# Mutating an antibody Fv against a 2Fe-2S cluster binding protein

The target, a 2Fe-2S iron-sulfur cluster binding domain-containing protein from Betaproteobacteria: MPRVTFVEINGALREVDVAPGSTVLEAAKAHDLPLAGTCGGSMVCATCHVMIEAEDRAKLPPPSEDEENTLDLAFGVTADSRLGCQIKLTDAMHGIRIRLTSTMHQA

The starting Fv: VH: QVQLQQSGGGSVKPGGSLKLSCSASGFTISKYLMSWVRQTPEKRLEWVASMAFNGLIEYPDTVKGRFTISRDTVKNIVYLQMSSLRSEDTAMYYCVRKRRGLLYWGQGTTVTVSS VL: DVLLTQTPLSLPVSLGEQASISCRSSQSVLDIYGNESLEWYLQKPGQSPKLLIYKISDRYSGVPDRFSGSGSGTDFTLKISRVEAEDLGIYYCFQDMGLSLTFGGGTKLEIK

This is the structural model for those sequences.
Amino acid sequence: MPRVTFVEINGALREVDVAPGSTVLEAAKAHDLPLAGTCGGSMVCATCHVMIEAEDRAKLPPPSEDEENTLDLAFGVTADSRLGCQIKLTDAMHGIRIRLTSTMHQA
Amino acid sequence: QVQLQQSGGGSVKPGGSLKLSCSASGFTISKYLMSWVRQTPEKRLEWVASMAFNGLIEYPDTVKGRFTISRDTVKNIVYLQMSSLRSEDTAMYYCVRKRRGLLYWGQGTTVTVSS
Amino acid sequence: DVLLTQTPLSLPVSLGEQASISCRSSQSVLDIYGNESLEWYLQKPGQSPKLLIYKISDRYSGVPDRFSGSGSGTDFTLKISRVEAEDLGIYYCFQDMGLSLTFGGGTKLEIK
Repeated sequence: MPRVTFVEINGALREVDVAPGSTVLEAAKAHDLPLAGTCGGSMVCATCHVMIEAEDRAKLPPPSEDEENTLDLAFGVTADSRLGCQIKLTDAMHGIRIRLTSTMHQA
Repeated sequence: QVQLQQSGGGSVKPGGSLKLSCSASGFTISKYLMSWVRQTPEKRLEWVASMAFNGLIEYPDTVKGRFTISRDTVKNIVYLQMSSLRSEDTAMYYCVRKRRGLLYWGQGTTVTVSS
Repeated sequence: DVLLTQTPLSLPVSLGEQASISCRSSQSVLDIYGNESLEWYLQKPGQSPKLLIYKISDRYSGVPDRFSGSGSGTDFTLKISRVEAEDLGIYYCFQDMGLSLTFGGGTKLEIK
């Protein structure tokens, strides 16, 4: 069971054990972390925008073209940006850090 | 090879209209956020229109109601229809593509609004 | 609504001198959103703007290491350690606001 660390906007760290195959969005919701997912993963919104640094990002498959398109709606998007509804967690992702962003300011 | 080729600029009198074109090659415009940014004679850069991949559109208040962004996804062209033009709309107009916060700029086309 | 204020508006330098350009945002996007970015573009005479620095401090491909970006929160800086003639032009800072785009007012780097 992979363990991941969520970094909240205020900097607080929350380590959680996740069921393999759960998305980052599903894991955040299961642990009452503040990550919105208004469109439920249908990729018509970017409210599940998260940041993952390059070191940890190397453990993830690259984003699909649809994820890339949808990310352009988010505020402050960089190379570190992903959609939490599109990342399915695996054992190989044990120890990654996932930084939450504010959905109140997402376009 | 990615290219943005702009056309449709020129001189008009106040109250006039122009339609700018931005022809894209090397990528599909409906897969990106496409924007128009203008550079004033004072060299200020001002955003004037955006269209996201899904058709969402936004304008600043300064041009809202007068400018319209549109696209032809078959021809791979982005347009800026400008109406009720004012002297302060005089600028070099750039078509830009955005991905991951990074901008790719067209060559620019000049719009001059004067009596 | 985030505004970017660049200083100075005009920066005369001698070749080989260090140059420093400031970009200040009206709001700390890091404090509000938990993430931030800032880009620098250079527009040489007769050209479109070209990317120099992204993600605050990362040099774009082919950009010489005499260019460095730094900052966080509301205060960002571009430094050129030894100005060369090819560095002359207008520098703009930029922040991506999703559907909208925000630019600094520009800084013209010119020979003293």

The site combined an acidic, helical stretch of the target (E65 to L73) with the loop that follows it (A74 to D80). VH faced the helix with K31, F53, K98, R99 and R100, while VL met the loop, gathering around target F75 and pairing VL K55 with target D80.

Numbering is sequential along each chain, and binder residues are marked VH or VL. All structures and outcomes were computed rather than measured, with changes in binding reflecting how a structure prediction model rated each interface. Each candidate was made from the incumbent, the best design so far, and compared with it.

## CDR-H3 and the acidic helix

The first candidate, VH R100E, ranked about level with the starting design, which stayed the incumbent. The arginine had formed a salt bridge with target E68 and hydrogen bonds to the backbone of target T78 and S81. Glutamate put a like charge near target E68, but kept the main-chain bond to target D72 and rested against target T78 and A79. VH R99 picked up a salt bridge with target E68, which may have compensated.

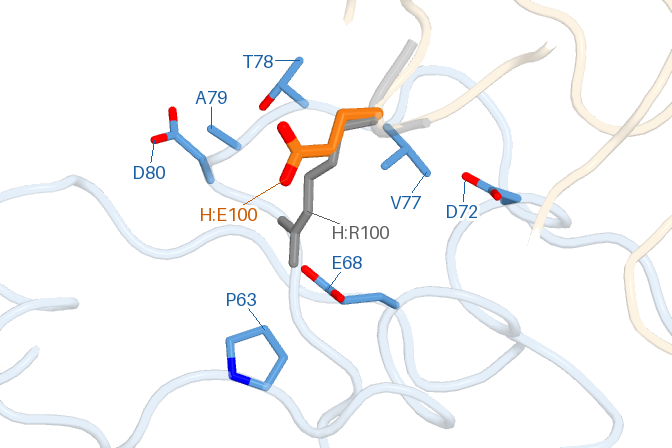
VH R100E near target E68, D72, T78 and A79, with the old side chain gray, the new one orange and target residues blue. Each close-up shows one of several predicted models, with close polar atoms joined by dashes; the description keeps to bonds found in a majority of the models.

VH K98T was strongly disfavored by the calculation. Lysine had donated a hydrogen bond to the backbone of target D72, whereas threonine only grazed that residue. The shorter side chain probably could not span the gap, and it also removed a positive charge facing an acidic surface.

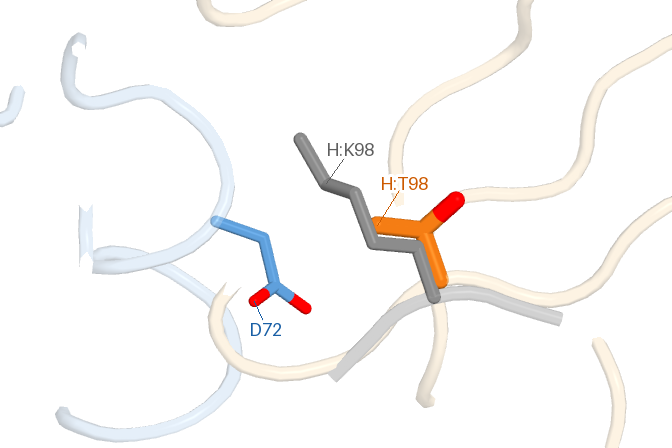
VH K98T beside target D72.

With VH R99K/G101R and VL L99K, the modelled interface deteriorated sharply. VH R99 had lain against target E68, hydrogen-bonded to target N69 and formed a salt bridge with target D72. VH G101 and VL L99 had only brushed target V77 and L73, respectively. The candidate could not be placed reliably, leaving its contacts unknown, but simply adding positive charge was evidently not enough.

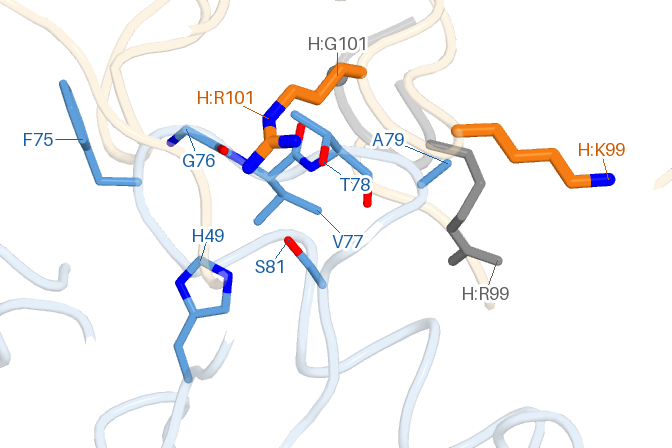
VH R99K/G101R laid onto the incumbent's pose, near target H49, F75, V77 and T78.

## CDR-L1 and the target loop

VL E36N ranked better and became the incumbent. Both side chains made only marginal contact with target T78, and the changes appeared nearby. VL S37 settled against target G76, VL D96 gained a main-chain hydrogen bond with that glycine, and VL K55 packed against target D80, while VL N35 lost its bonds to the backbone of target F75 and G76. Removing a negative charge may have let VL sit more comfortably on an acidic target.

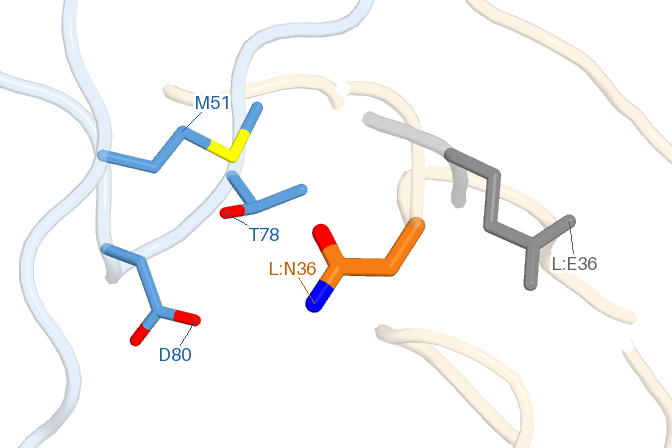
VL E36N with target M51, T78 and D80.

## The VH loops around target N69 and D72

VH R99Y was expected to hurt badly. Arginine had engaged target E68, N69 and D72, and with tyrosine no dependable binding pose emerged. A neutral ring can pack and offer a hydroxyl, but it cannot replace a salt bridge, which plausibly explains the loss.

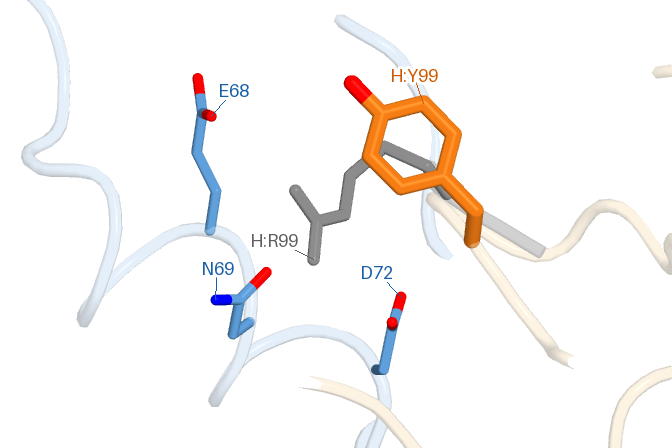
VH R99Y facing target E68, N69 and D72.

VH Y32F left the ranking essentially unchanged and was not kept. Either ring only skimmed target D72, suggesting that the hydroxyl contributed little. Elsewhere, VL K55 lost its packing against target D80 at no evident cost.

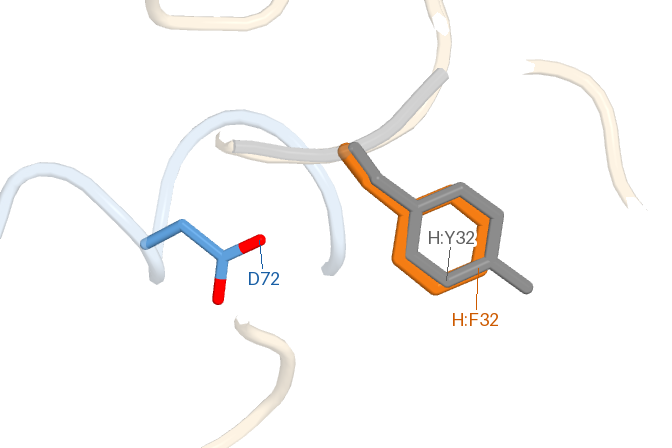
VH Y32F next to target D72.

Pairing VH L33N with VL D31V made the modelled interaction weaker. The asparagine gained a hydrogen bond to the backbone of target D72, which leucine had hardly reached, and the valine brushed target I9 where aspartate had had no steady partner. However, packing was lost between VH R99 and target D72, and between VL S37 and target G76. The new bond may not have repaid those losses, though neither mutation was tested alone.

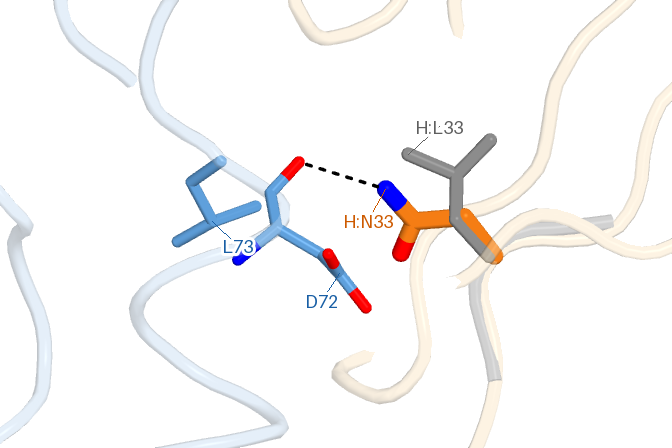
VH L33N beside target D72 and L73.

VH F53I/R99K/R100E ranked far worse. It replaced the ring lying on target N69, T70 and L73 along with the arginines paired with target D72 and E68, and the model found no convincing placement. VH R100E alone had been tolerated in the starting design, but the arginine that seemed to cover for it was now gone too.

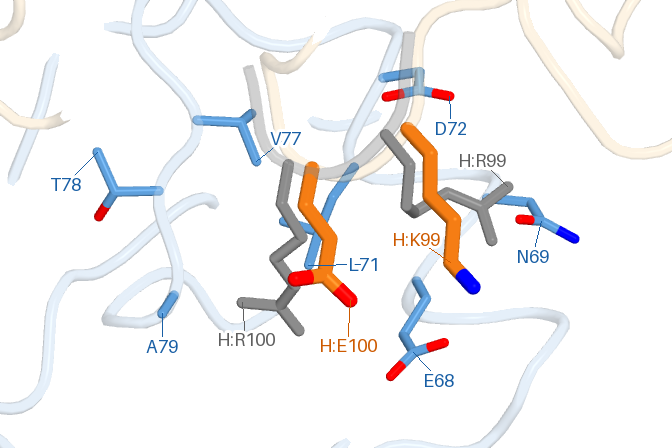
VH R99K/R100E near target E68, N69, D72 and T78.

The calculation favored VH F53H with VL M97W, and this candidate took over as incumbent. Histidine gave up the phenylalanine's packing on target T70 and L73, but stayed against target N69 and hydrogen-bonded to its backbone. VH L56 now covered target L73 and VH L33 met target D72, although VL K55 lost its packing on target D80. Tryptophan kept the methionine's contact with target F75, perhaps offering it a broader aromatic surface. Either mutation, or both, could have supplied the gain.

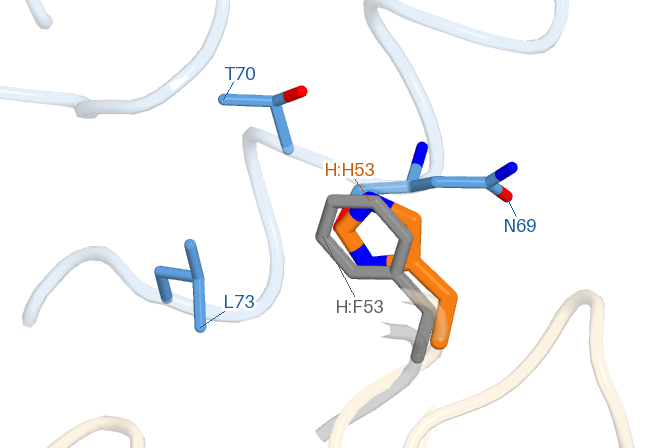
VH F53H with target N69, T70 and L73.

## Where VL and CDR-H3 meet the loop

VL Y33W/D96M/G98S made the modelled interaction much weaker. VL Y33 had lightly touched target L100 and T101, VL D96 had shared a main-chain bond with target G76, and VL G98 had skirted target D72 to F75. No trustworthy pose showed what replaced these contacts. All the new residues were larger, so crowding is one possible cause.

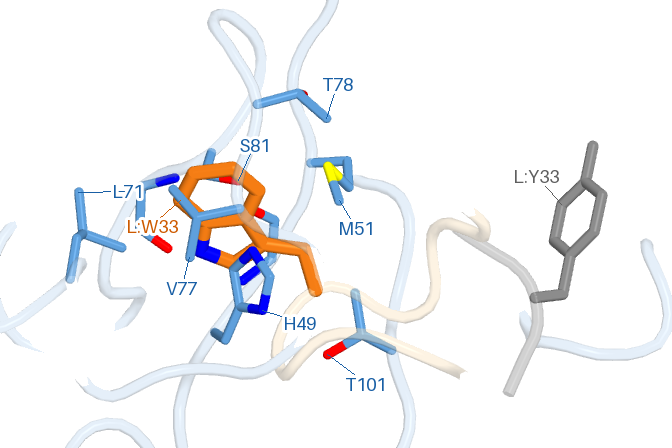
VL Y33W laid onto the incumbent's pose, near target H49, M51, V77 and T101.

VH R100H with VL S37N ranked far below the incumbent. Histidine lost the salt bridge to target E68 and the bonds to the backbone of target T78, A79 and S81, instead bonding to the backbone of target E68 and packing on target E68, L71 and V77. VL N37 sat closer to target G76 and T78 than serine had and bonded to the backbone of target V77, while VH R99 gained a salt bridge with target E68. With gains alongside the losses, the contacts did not readily explain so large a drop.

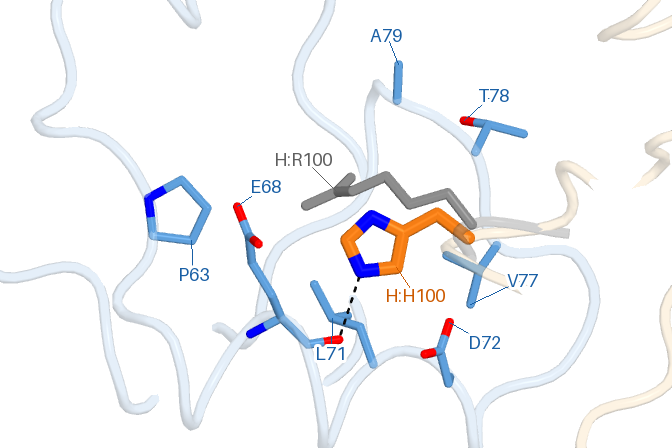
VH R100H among target E68, L71, D72 and V77.

## The VH face over target E68 and D72

The modelled interface deteriorated greatly with VH L33P/L56K/R99G. The leucines had rested on target D72 and L73, and the arginine had held target E68, N69 and D72. The resulting pose was too uncertain to read. Beyond removing those side chains, introducing proline and glycine may have altered the loop shapes.

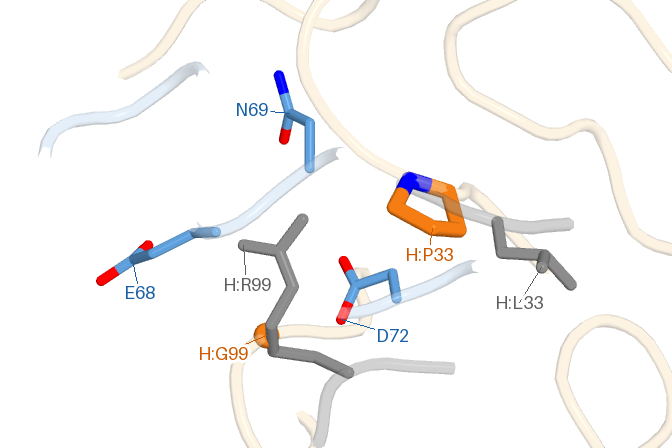
VH L33P/R99G near target E68, N69 and D72.

VH E in place of R at position 99, the single mutation R99E, was heavily disfavored. No reliable complex was predicted. In the incumbent's geometry, the salt bridge to target D72 would have given way to a carboxylate beside target E68 and D72, making repulsion a likely contributor.

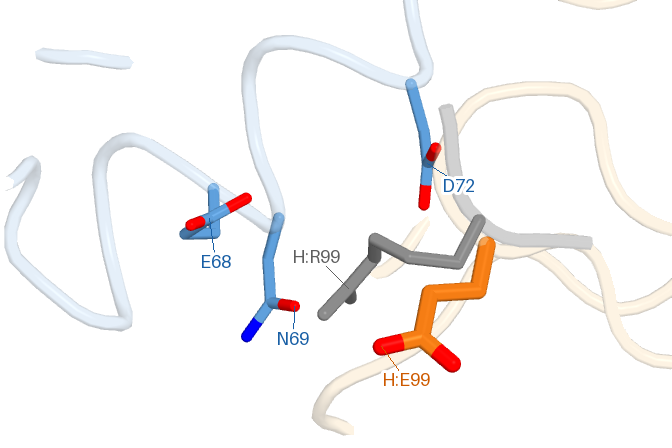
VH R99E facing target E68, N69 and D72.

Combining VH L33F/R99N with VL D96S was expected to hurt severely. The old residues had supplied packing and a salt bridge at target D72, plus the main-chain bond to target G76, and the new ones could not be located with confidence. The effects were not separable, but the result matched every other candidate lacking VH R99.

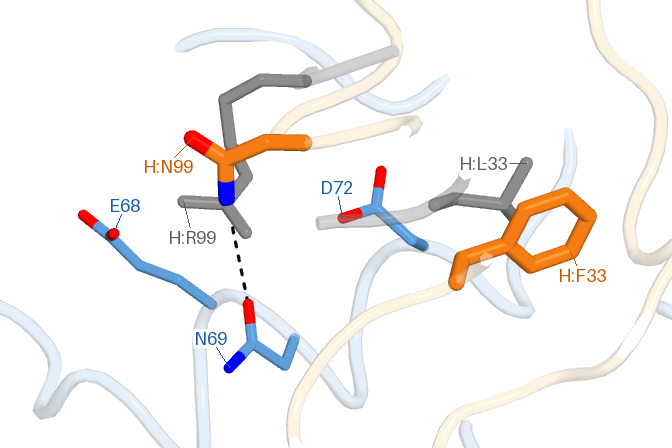
VH L33F/R99N beside target E68, N69 and D72.

## VH position 100 and the VL loops

VH R100H with VL D31N/D96N improved the modelled interface, and all three mutations were carried forward. Histidine traded the arginine's salt bridge and backbone bonds for a hydrogen bond to target E68 and packing on target E68 and A79. VL N31, like the aspartate, only grazed target I9. VL N96 kept the main-chain bond to target G76, packed against it and added a bond to the backbone of target V77, while VL G98 gained a main-chain bond with target A74.

Swapping acids for amides may have eased the approach to the target loop. Since VH R100H had also appeared in a much poorer candidate, the accompanying VL mutations seem to have decided the difference.

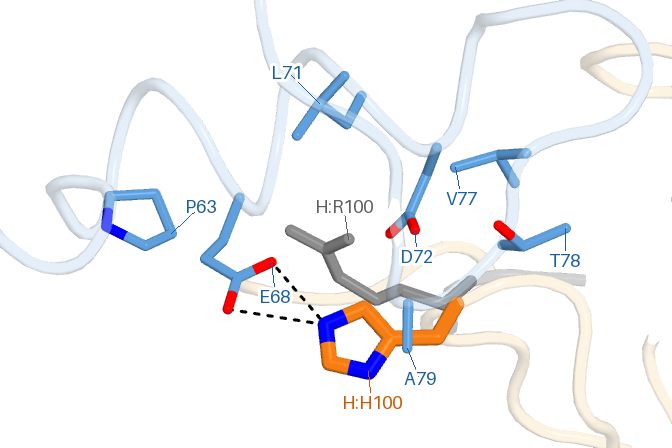
VH R100H with target E68, D72 and A79.

VH H100N with VL Y33I/S37R ranked much worse. The histidine had engaged target E68 and A79, VL Y33 had brushed target I9 and L100 to S102, and VL S37 had sat against target G76. The model settled on no credible arrangement. Arginine may have been too bulky at VL 37, consistent with the earlier VL S37N candidate, although neither mutation was isolated.

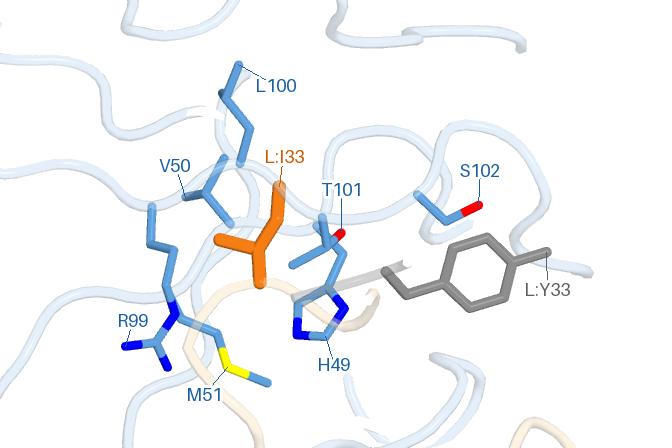
VL Y33I laid onto the incumbent's pose, near target M51 and target R99 to S102.

## The interface as a whole

The best design carried VH F53H/R100H and VL D31N/E36N/D96N/M97W. It ranked far better than the start, and its interface was predicted with confidence.

Its sequence: VH: QVQLQQSGGGSVKPGGSLKLSCSASGFTISKYLMSWVRQTPEKRLEWVASMAHNGLIEYPDTVKGRFTISRDTVKNIVYLQMSSLRSEDTAMYYCVRKRHGLLYWGQGTTVTVSS VL: DVLLTQTPLSLPVSLGEQASISCRSSQSVLNIYGNNSLEWYLQKPGQSPKLLIYKISDRYSGVPDRFSGSGSGTDFTLKISRVEAEDLGIYYCFQNWGLSLTFGGGTKLEIK

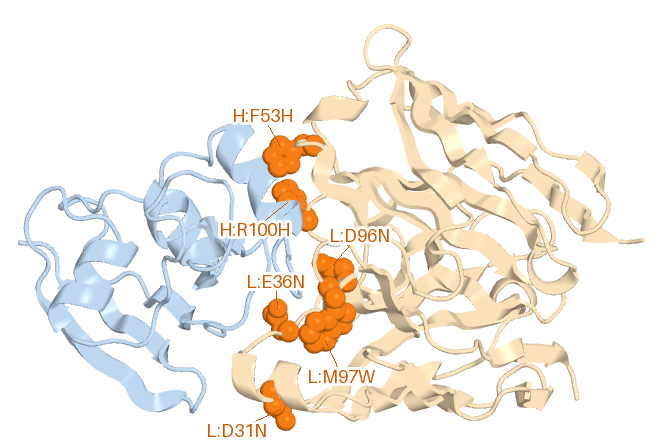
The final complex, with the target pale blue, the binder pale orange and side chains that differ from the start as orange spheres.

On the helix, the predictions favored long, basic side chains: VH K98 reaching the backbone of target D72, and VH R99 engaging target E68, N69 and D72. Single mutations supported both choices. VH K31 paired with target E65 but was never varied. VH 100 was more permissive, and histidine served there and at VH 53 in the right combinations.

On the loop, the predictions favored neutral, polar residues bonding to the target backbone, as VL N35 and N96 did around target G76. These were flanked by a large hydrophobic side chain at VL 97 on target F75, and by VL K55 on target D80. Replacing VL acids with asparagine was expected to help, with direct evidence only for VL E36N.

The calculations argued most clearly against replacing VH K98 or R99. More tentatively, they argued against enlarging VL S37 or G98 and against replacing VL Y33, changes that were only seen alongside other mutations.